Researcher: The target is a DUF302 domain-containing protein from Rhodobacterales, possibly just one domain of it. The target sequence is: MRILMALVTGVFLAGTAMAGDNGIIRKESAQGVDETMDALQSALEGAGLTIFARVDHGAGAEGVGEDIGASQLLIFGNPKLGTQAMLDDRSAGLFLPMKVAVFEDETGKTMIAYEDPAAMLGQLGGVAEDAAYIQTMTGALGTFTDGAAQ
The binder is a 76-residue minibinder, and its starting sequence is: QKEKYFKARATYAIYKKNKRIYENLKKSGDLDEEDLKKFKKYLDKMEEFFKKHGIDPNKPDEDKEQAKLFSKIMFQ

Predicted complex (target, then binder):
Amino acid sequence: MRILMALVTGVFLAGTAMAGDNGIIRKESAQGVDETMDALQSALEGAGLTIFARVDHGAGAEGVGEDIGASQLLIFGNPKLGTQAMLDDRSAGLFLPMKVAVFEDETGKTMIAYEDPAAMLGQLGGVAEDAAYIQTMTGALGTFTDGAAQ
Amino acid sequence: QKEKYFKARATYAIYKKNKRIYENLKKSGDLDEEDLKKFKKYLDKMEEFFKKHGIDPNKPDEDKEQAKLFSKIMFQ
């Protein structure tokens, strides 16, 4: 028997996504780690981005006898944006391709974490603080992760 | 049978999220037109899959006959 209890009337819980002091954006997902990762990967692939790797940190931890809960990392790229950053400063290649972590925290919540592109790239000497690719990366990452989190 | 039905519903959920992501990227301009075309083509393929098998992409969970059909196609 299936209970249809998805109706949340009169309550709007908007997750606040804020970059912390270390330039990492964190937001909560309403789905489990696998579901969040699957939705994110599907959207990125559909949008034509390259998926370089999907790393299962949880399985890695089990391999050394530790339990960190569900924890995965998605590594993906858009050469249209990444190449522009590396043309401006070759050191940008240290921070690219982009990465998103999805994991279960100590309280059992599913969390998404990724580097704020402005914090990640904007401190490089050759990268303008207001570079168009920073704005595009920031907006796109926010949209992909917001959609995957719902 | 239960696992297959759950997998069909998971596929529907991914499609709905992807469609919302596409619309938001189109609105914001944070994905260029070439990649928006690729994304739309990708979504159209998923819709075509649903239609080819007689599945309404808006109602796979709510229509018992469509859920039954999807399960039969996926796990014959």
How does the starting design sit?

Modeller: Two binder helices and the loop between them cover a mostly helical face of the target. Along helix 1, I14 rests on the target's D38 and A39, N18 hydrogen-bonds with S42 and the backbone of A43, and I21 and L25 lie against a greasy patch around F144. In the loop, D30 touches G139 and A140, L31 touches A47, and D32 forms a salt bridge with K80. In helix 2, E34 and D35 also pair with K80, F39 sits against A43, G46 and A47, and Y42 reaches S42 and G46. Keep in mind that nothing here comes from the bench: the structures and the effects on binding are all computed.

Researcher: The first trial pairs Y5E with D35F. In the starting design, Y5 has no steady target contact, while D35 holds a salt bridge with the target's K80. Is the pair predicted to disrupt the binder's association with the target?

Modeller: Yes, association is predicted to be strongly disrupted, so the starting design stays the best so far. The model no longer settles on a dependable placement, which leaves no new contacts to interpret. The two mutations also can't be separated, so neither can be blamed.

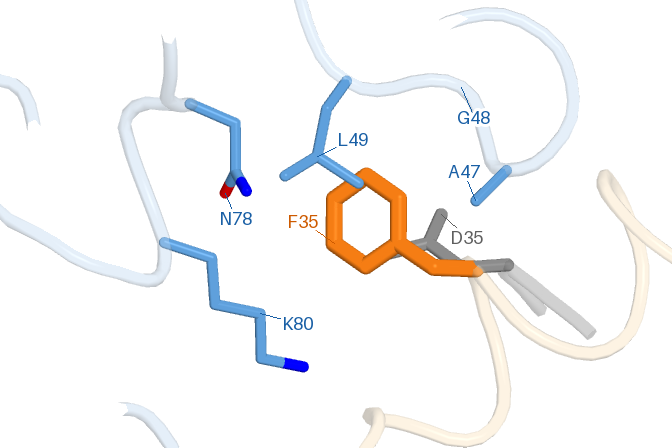
Close-up of D35F, with the old side chain gray, the new one orange and the target's A47, G48, L49, N78 and K80 in blue. Dashes in these pictures mark polar contacts in a single prediction; the text counts only contacts that most of the models share.

Researcher: Next come A10R and T11I, at the start of helix 1. Neither A10 nor T11 has a steady target contact. If both were adopted, would they be worth keeping for binding purposes?

Modeller: Yes, predicted binding improves with them, and both are carried forward. R10 now lies against the target's E35 and forms a salt bridge with D38; I11 still touches nothing steadily. The likely reason is charge, a positive side chain meeting an acidic patch, though the trial doesn't isolate R10's share.

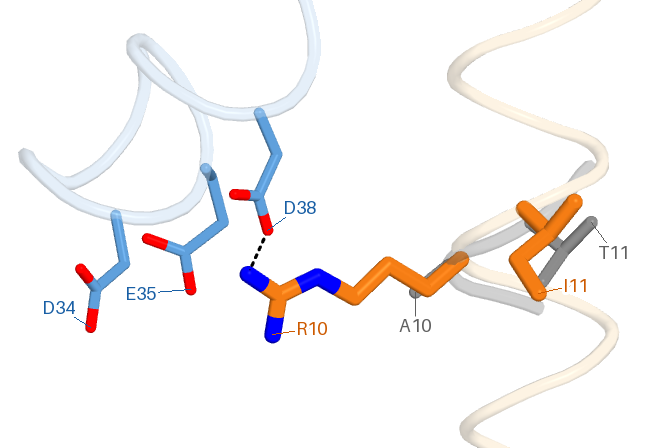
Close-up of A10R and T11I beside the target's D34, E35 and D38.

Researcher: Now I21L alone. I21 sits in helix 1 against the target's F144 and G147. In which direction is this mutation predicted to push binding?

Modeller: Downward, and by a lot. I21 stays. The model finds no reliable placement for the variant, so there are no L21 contacts to compare. Leucine is as greasy as isoleucine and the same size, so the shape of the side chain probably matters here.

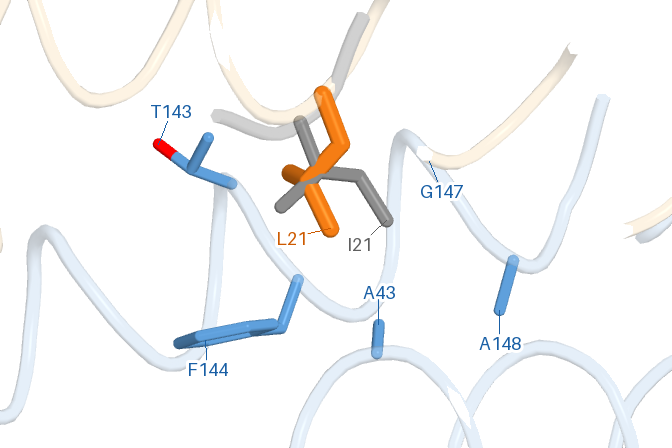
Close-up of I21L, with the target's A43, T143, F144, G147 and A148.

Researcher: The following trial combines A13S, D30H, D35F and S71N. A13 and S71 have no steady target contact, D30 touches G139 and A140, and D35 pairs with K80. Suppose someone swapped in all four. Would that be a predicted upgrade for binding?

Modeller: Yes, an upgrade by prediction, and all four join the best design so far. F35 gives up the salt bridge but now lies across the target's L49, N78, K80 and L81. H30 keeps G139, N18 gains hydrogen bonds to the backbones of A39 and A43, and S13 and N71 touch nothing steadily. The broad apolar surface of F35 may repay the lost charge pair, but the four mutations arrive together, so that is only a suggestion.

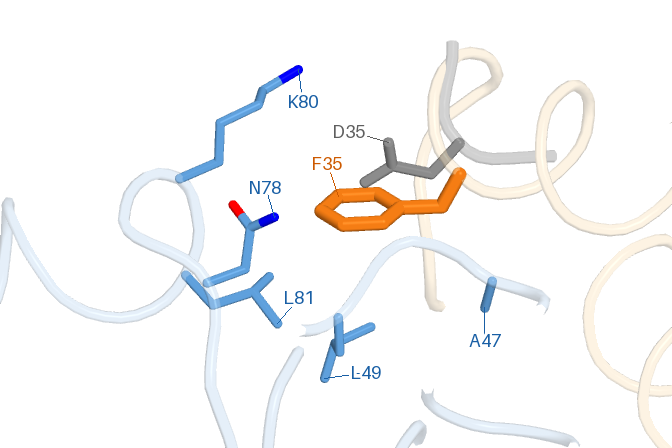
Close-up of D35F, with the target's A47, L49, N78, K80 and L81.

Researcher: What about K17N with I21Q? Both are in helix 1: K17 lies against the target's Q31, and I21 against A43, F144 and G147. Any predicted binding penalty?

Modeller: Yes, a heavy predicted penalty, so K17 and I21 remain. Again no dependable placement emerges. Q21 would put a polar group where a greasy side chain met F144, which plausibly hurts, but K17N comes with it and could share the blame.

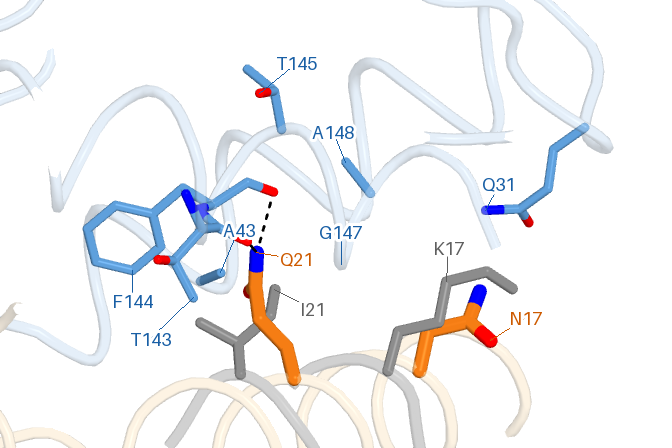
Close-up of I21Q and K17N, with the target's Q31, A43, T143, F144, T145, G147 and A148.

Researcher: Then H30E, L31E, F35I and F75H together. H30 touches G139; L31 lies among L81, A140 and F144; F35 covers L49, N78, K80 and L81; F75 has no steady target contact. Is this set predicted to disrupt association?

Modeller: Yes, association is badly disrupted in the prediction, and none of the four is kept. The model can't place the variant reliably. E31 would bring a charge among mostly apolar target residues, a likely problem, though the trial can't single it out.

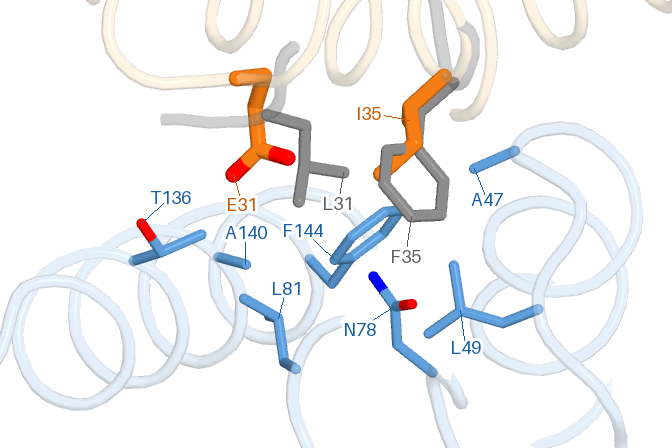
Close-up of F35I and L31E, with the target's A47, L49, N78, L81, T136, A140 and F144.

Researcher: R10I tests one position alone. R10 currently rests on the target's E35 and pairs with D38. If R10I were adopted, would it be worth keeping for binding?

Modeller: No, predicted binding declines sharply with it, so R10 stays. I10 makes no steady contact, K17 loses Q31, and L31 loses A140 and F144. Isoleucine can't form a salt bridge or a hydrogen bond through its side chain, which probably leaves the acidic patch unanswered.

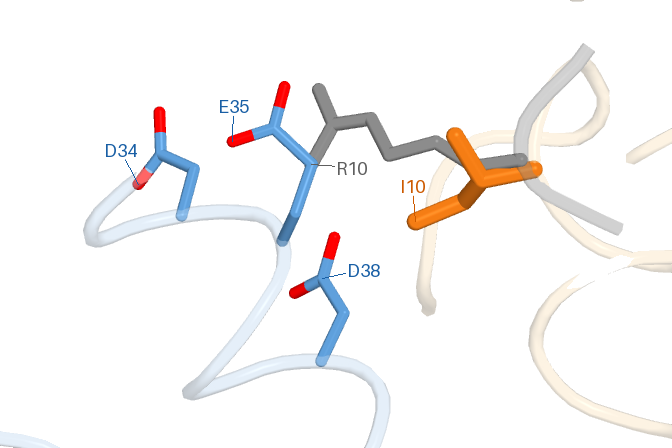
Close-up of R10I beside the target's D34, E35 and D38.

Researcher: Position 10 returns in a set of four: R10E, R20A, L25F and F35Q. R10 is as just described, R20 only grazes Q150, L25 sits on T143 and F144, and F35 covers L49, N78, K80 and L81. In which direction is the set predicted to push binding?

Modeller: Nowhere much; it roughly stays put in the prediction, and the best design so far is unchanged. E10 now sits near the like-charged E35 and D38, A20 touches nothing, and Q35 only brushes A47, L49 and N78. On the other side, F25 adds A140 to its contacts and H30 also reaches A140. Gains and losses may offset each other, but the contacts don't show how much each is worth.

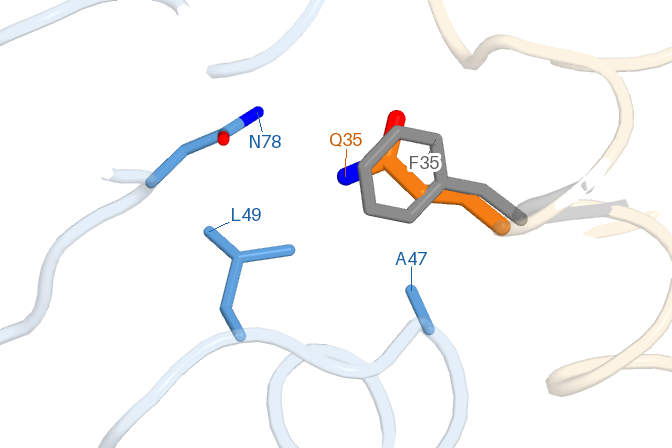
Close-up of F35Q, with the old binder laid onto the new pose and the target's A47, L49 and N78 shown.

Researcher: F39L is another single mutation. In helix 2, F39 lies against A43, G46 and A47, and its backbone hydrogen-bonds with that of G46. Would swapping in leucine be a predicted upgrade?

Modeller: No, a large predicted downgrade, so F39 stays. L39 keeps the backbone hydrogen bond and still meets G46 and A47, but it loses A43, and N18 loses its hydrogen bond to the A43 backbone. Leucine is smaller and lacks the flat ring, so it probably fills this spot less well.

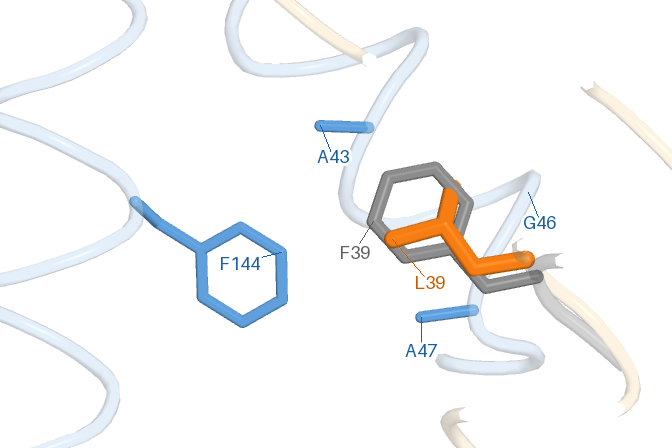
Close-up of F39L, with the target's A43, G46, A47 and F144.

Researcher: And E34R, also in helix 2? E34 lies along the target's K80 and forms a salt bridge with it. Any predicted binding penalty?

Modeller: Yes, a clear predicted penalty, and E34 is retained. R34 still lies along K80, but now two positive charges face each other where opposite charges used to pair. That repulsion is the likely reason.

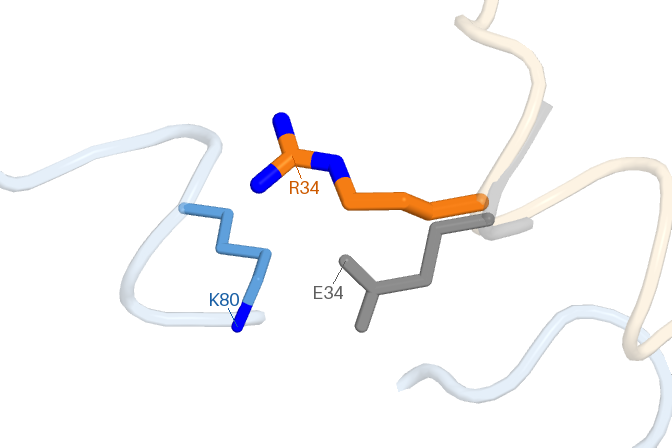
Close-up of E34R beside the target's K80.

Researcher: Next, I14V, I21T, E34D and F39W together. I14 rests on D38 and A39, I21 on A43, F144 and G147; E34 pairs with K80, and F39 lies against A43, G46 and A47. Is association predicted to be disrupted?

Modeller: Yes, severely disrupted by prediction, and all four original residues stay. No trustworthy placement comes out. Each change alters a side chain that was already in contact, by size, polarity or both, so the fit probably suffers somewhere, but the trial can't say where.

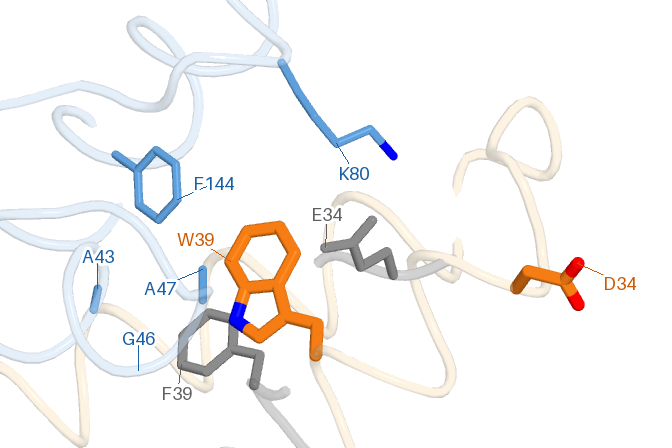
Close-up of F39W and E34D, with the variant laid onto the earlier design's pose and the target's A43, G46, A47, K80 and F144 shown.

Researcher: Q1M comes with F39T. Q1 has no steady target contact, and F39 has the contacts already described. If adopted, would the pair be worth keeping?

Modeller: No, predicted binding falls a long way, and neither is kept. The variant has no dependable placement. Threonine is much smaller and more polar than phenylalanine, so losing the greasy ring is a reasonable suspect, although Q1M isn't ruled out.

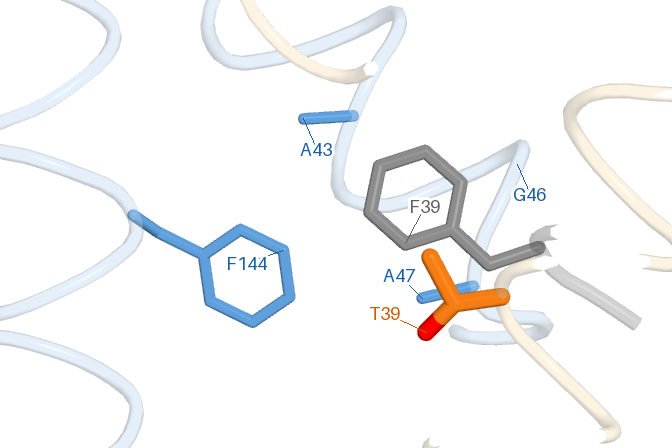
Close-up of F39T, with the variant laid onto the earlier design's pose and the target's A43, G46, A47 and F144 shown.

Researcher: D32L sits in the loop, where D32 forms a salt bridge with the target's K80. In which direction is it predicted to push binding?

Modeller: Downward, plainly though not drastically, so D32 stays. L32 only grazes L81, and the neighboring L31 loses A140. Leucine carries no charge to offer K80, which probably accounts for the drop.

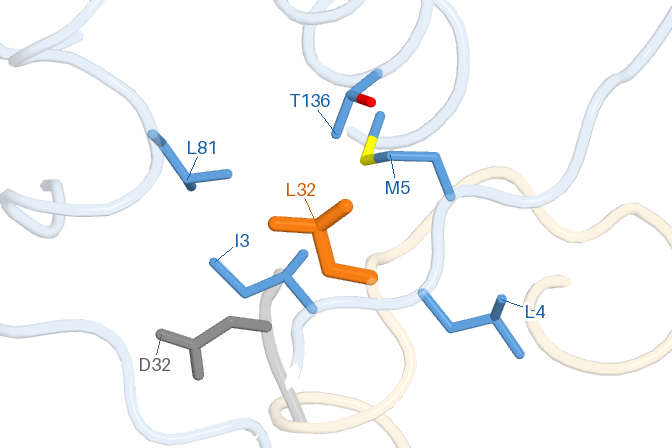
Close-up of D32L, with the old binder laid onto the new pose and the target's I3, L4, M5, L81 and T136 shown.

Researcher: Now R10Y, R20K, L25F and F75H. R10 touches E35 and pairs with D38, R20 barely reaches Q150, L25 lies on T143 and F144, and F75 has no steady target contact. Would the four be a predicted upgrade?

Modeller: No, more of a wash by prediction, and the best design so far stands. Y10 rests on E35 and D38 and hydrogen-bonds to D38, while F25 adds A140. K20 and H75 touch nothing steadily, and L31 loses A140. Tyrosine's polar group may partly stand in for arginine's charge here.

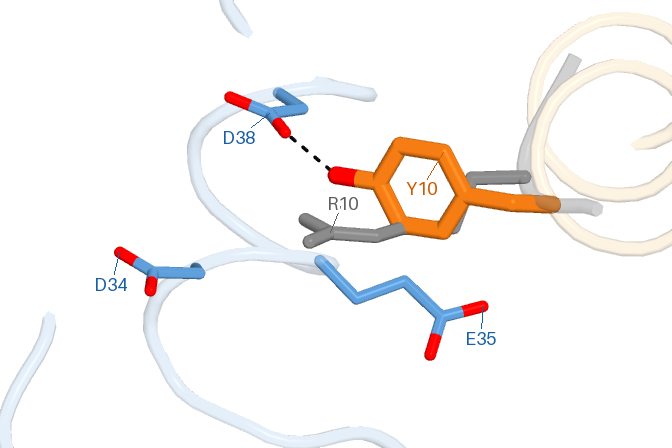
Close-up of R10Y beside the target's D34, E35 and D38.

Researcher: What about R10H, L31V, F39M and Y42N? R10 and F39 have the contacts already described, L31 lies among L81, A140 and F144, and Y42 hydrogen-bonds with S42 and rests on G46. Any predicted penalty?

Modeller: Yes, a large predicted penalty, and none is adopted. H10 still hydrogen-bonds to D38, but V31 merely skims T136 and A140, M39 keeps only A47, and N42 loses S42. N18 also loses both backbone hydrogen bonds. Smaller or less aromatic side chains probably cover the target less well, with the blame shared among the mutations in some unknown way.

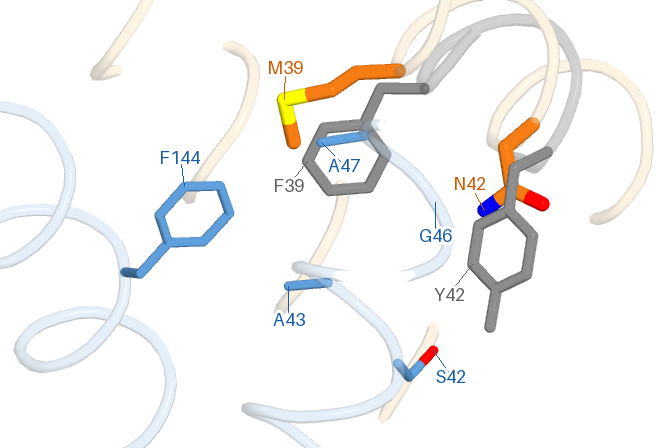
Close-up of F39M and Y42N, with the target's S42, A43, G46, A47 and F144.

Researcher: R9G and R20A come next. R9 has no steady target contact, and R20 only grazes Q150. Is this pair predicted to disrupt association?

Modeller: No, association is predicted to be promoted, and both mutations are carried forward. Neither G9 nor A20 touches the target steadily, but K7 and R10 each gain a salt bridge with D34. Glycine's flexibility may help the nearby basic residues reach it, though that is tentative, and R20A can't be separated out.

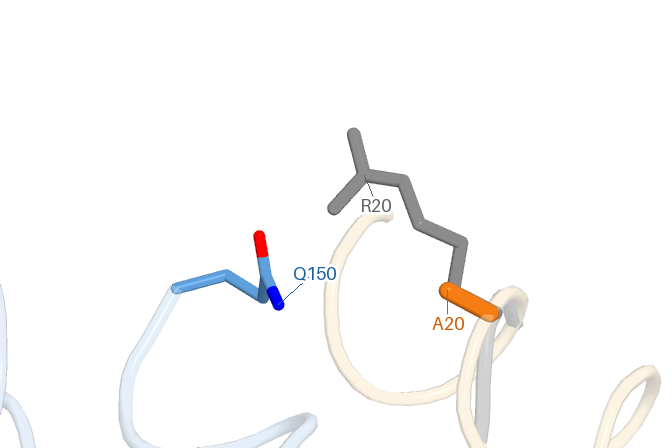
Close-up of R20A beside the target's Q150.

Researcher: P57E is in a loop with no steady target contact. If adopted, would it be worth keeping?

Modeller: Yes, predicted binding improves with it, and E57 is kept. E57 doesn't touch the target either. H30 gains A140 and F35 gains G48, while K7 and R10 lose their salt bridges with D34. The contacts don't clearly explain the improvement.

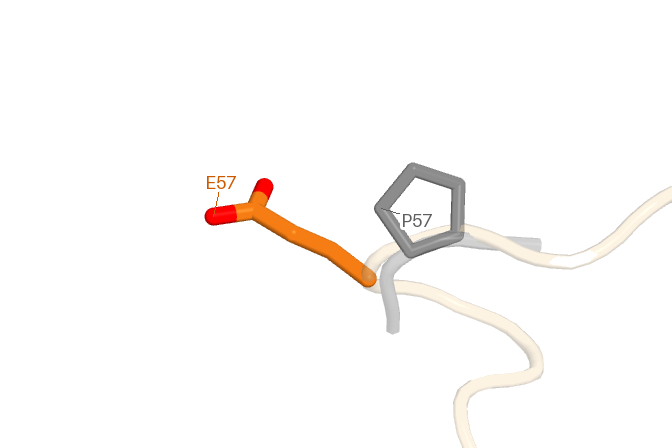
Close-up of P57E, where no target residue is close enough to be drawn.

Researcher: That was the last trial. Which design is best overall?

Modeller: The one that ends with P57E, predicted to bind far better than the start. It carries R9G, A10R, T11I, A13S, R20A, D30H, D35F, P57E and S71N. The final sequence is: QKEKYFKAGRIYSIYKKNKAIYENLKKSGHLDEEFLKKFKKYLDKMEEFFKKHGIDENKPDEDKEQAKLFNKIMFQ

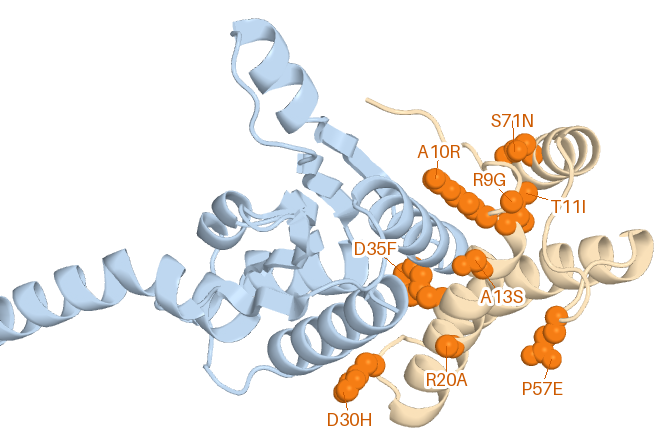
The whole final complex, with the target pale blue, the binder pale orange and the side chains that differ from the start shown as orange spheres.

Researcher: So what does this target want from a binder?

Modeller: The predictions favor a greasy core with charges matched around it. At the core, keep isoleucine at 21 and phenylalanine at 39. Even leucine, tried alone at each, is predicted to cost a lot, and every other replacement there sits in a losing set. L25 also faces the F144 patch, but phenylalanine appears there in two sets that come out level, so that position looks more forgiving.

Around the core, the target's K80 favors acidic partners: losing the charge at D32 or reversing it at E34 is predicted to hurt. The acidic patch of D34, E35 and D38 favors a basic or hydrogen-bonding side chain at position 10. Isoleucine alone fails there, though glutamate in a mixed set comes out level, so the rule isn't absolute. N18, never mutated, links to S42 and the backbones of A39 and A43, which makes it sensible to keep.

Phenylalanine at 35 is in the best design, but it arrived with other mutations, and glutamine there was part of a set that came out level. L31 and Y42 also look worth keeping, though they were changed only within losing groups. Avoid swapping core side chains for polar or poorly fitting ones, and avoid placing like charges beside K80. Finally, don't ignore positions away from the interface: P57E helps in the prediction without touching the target.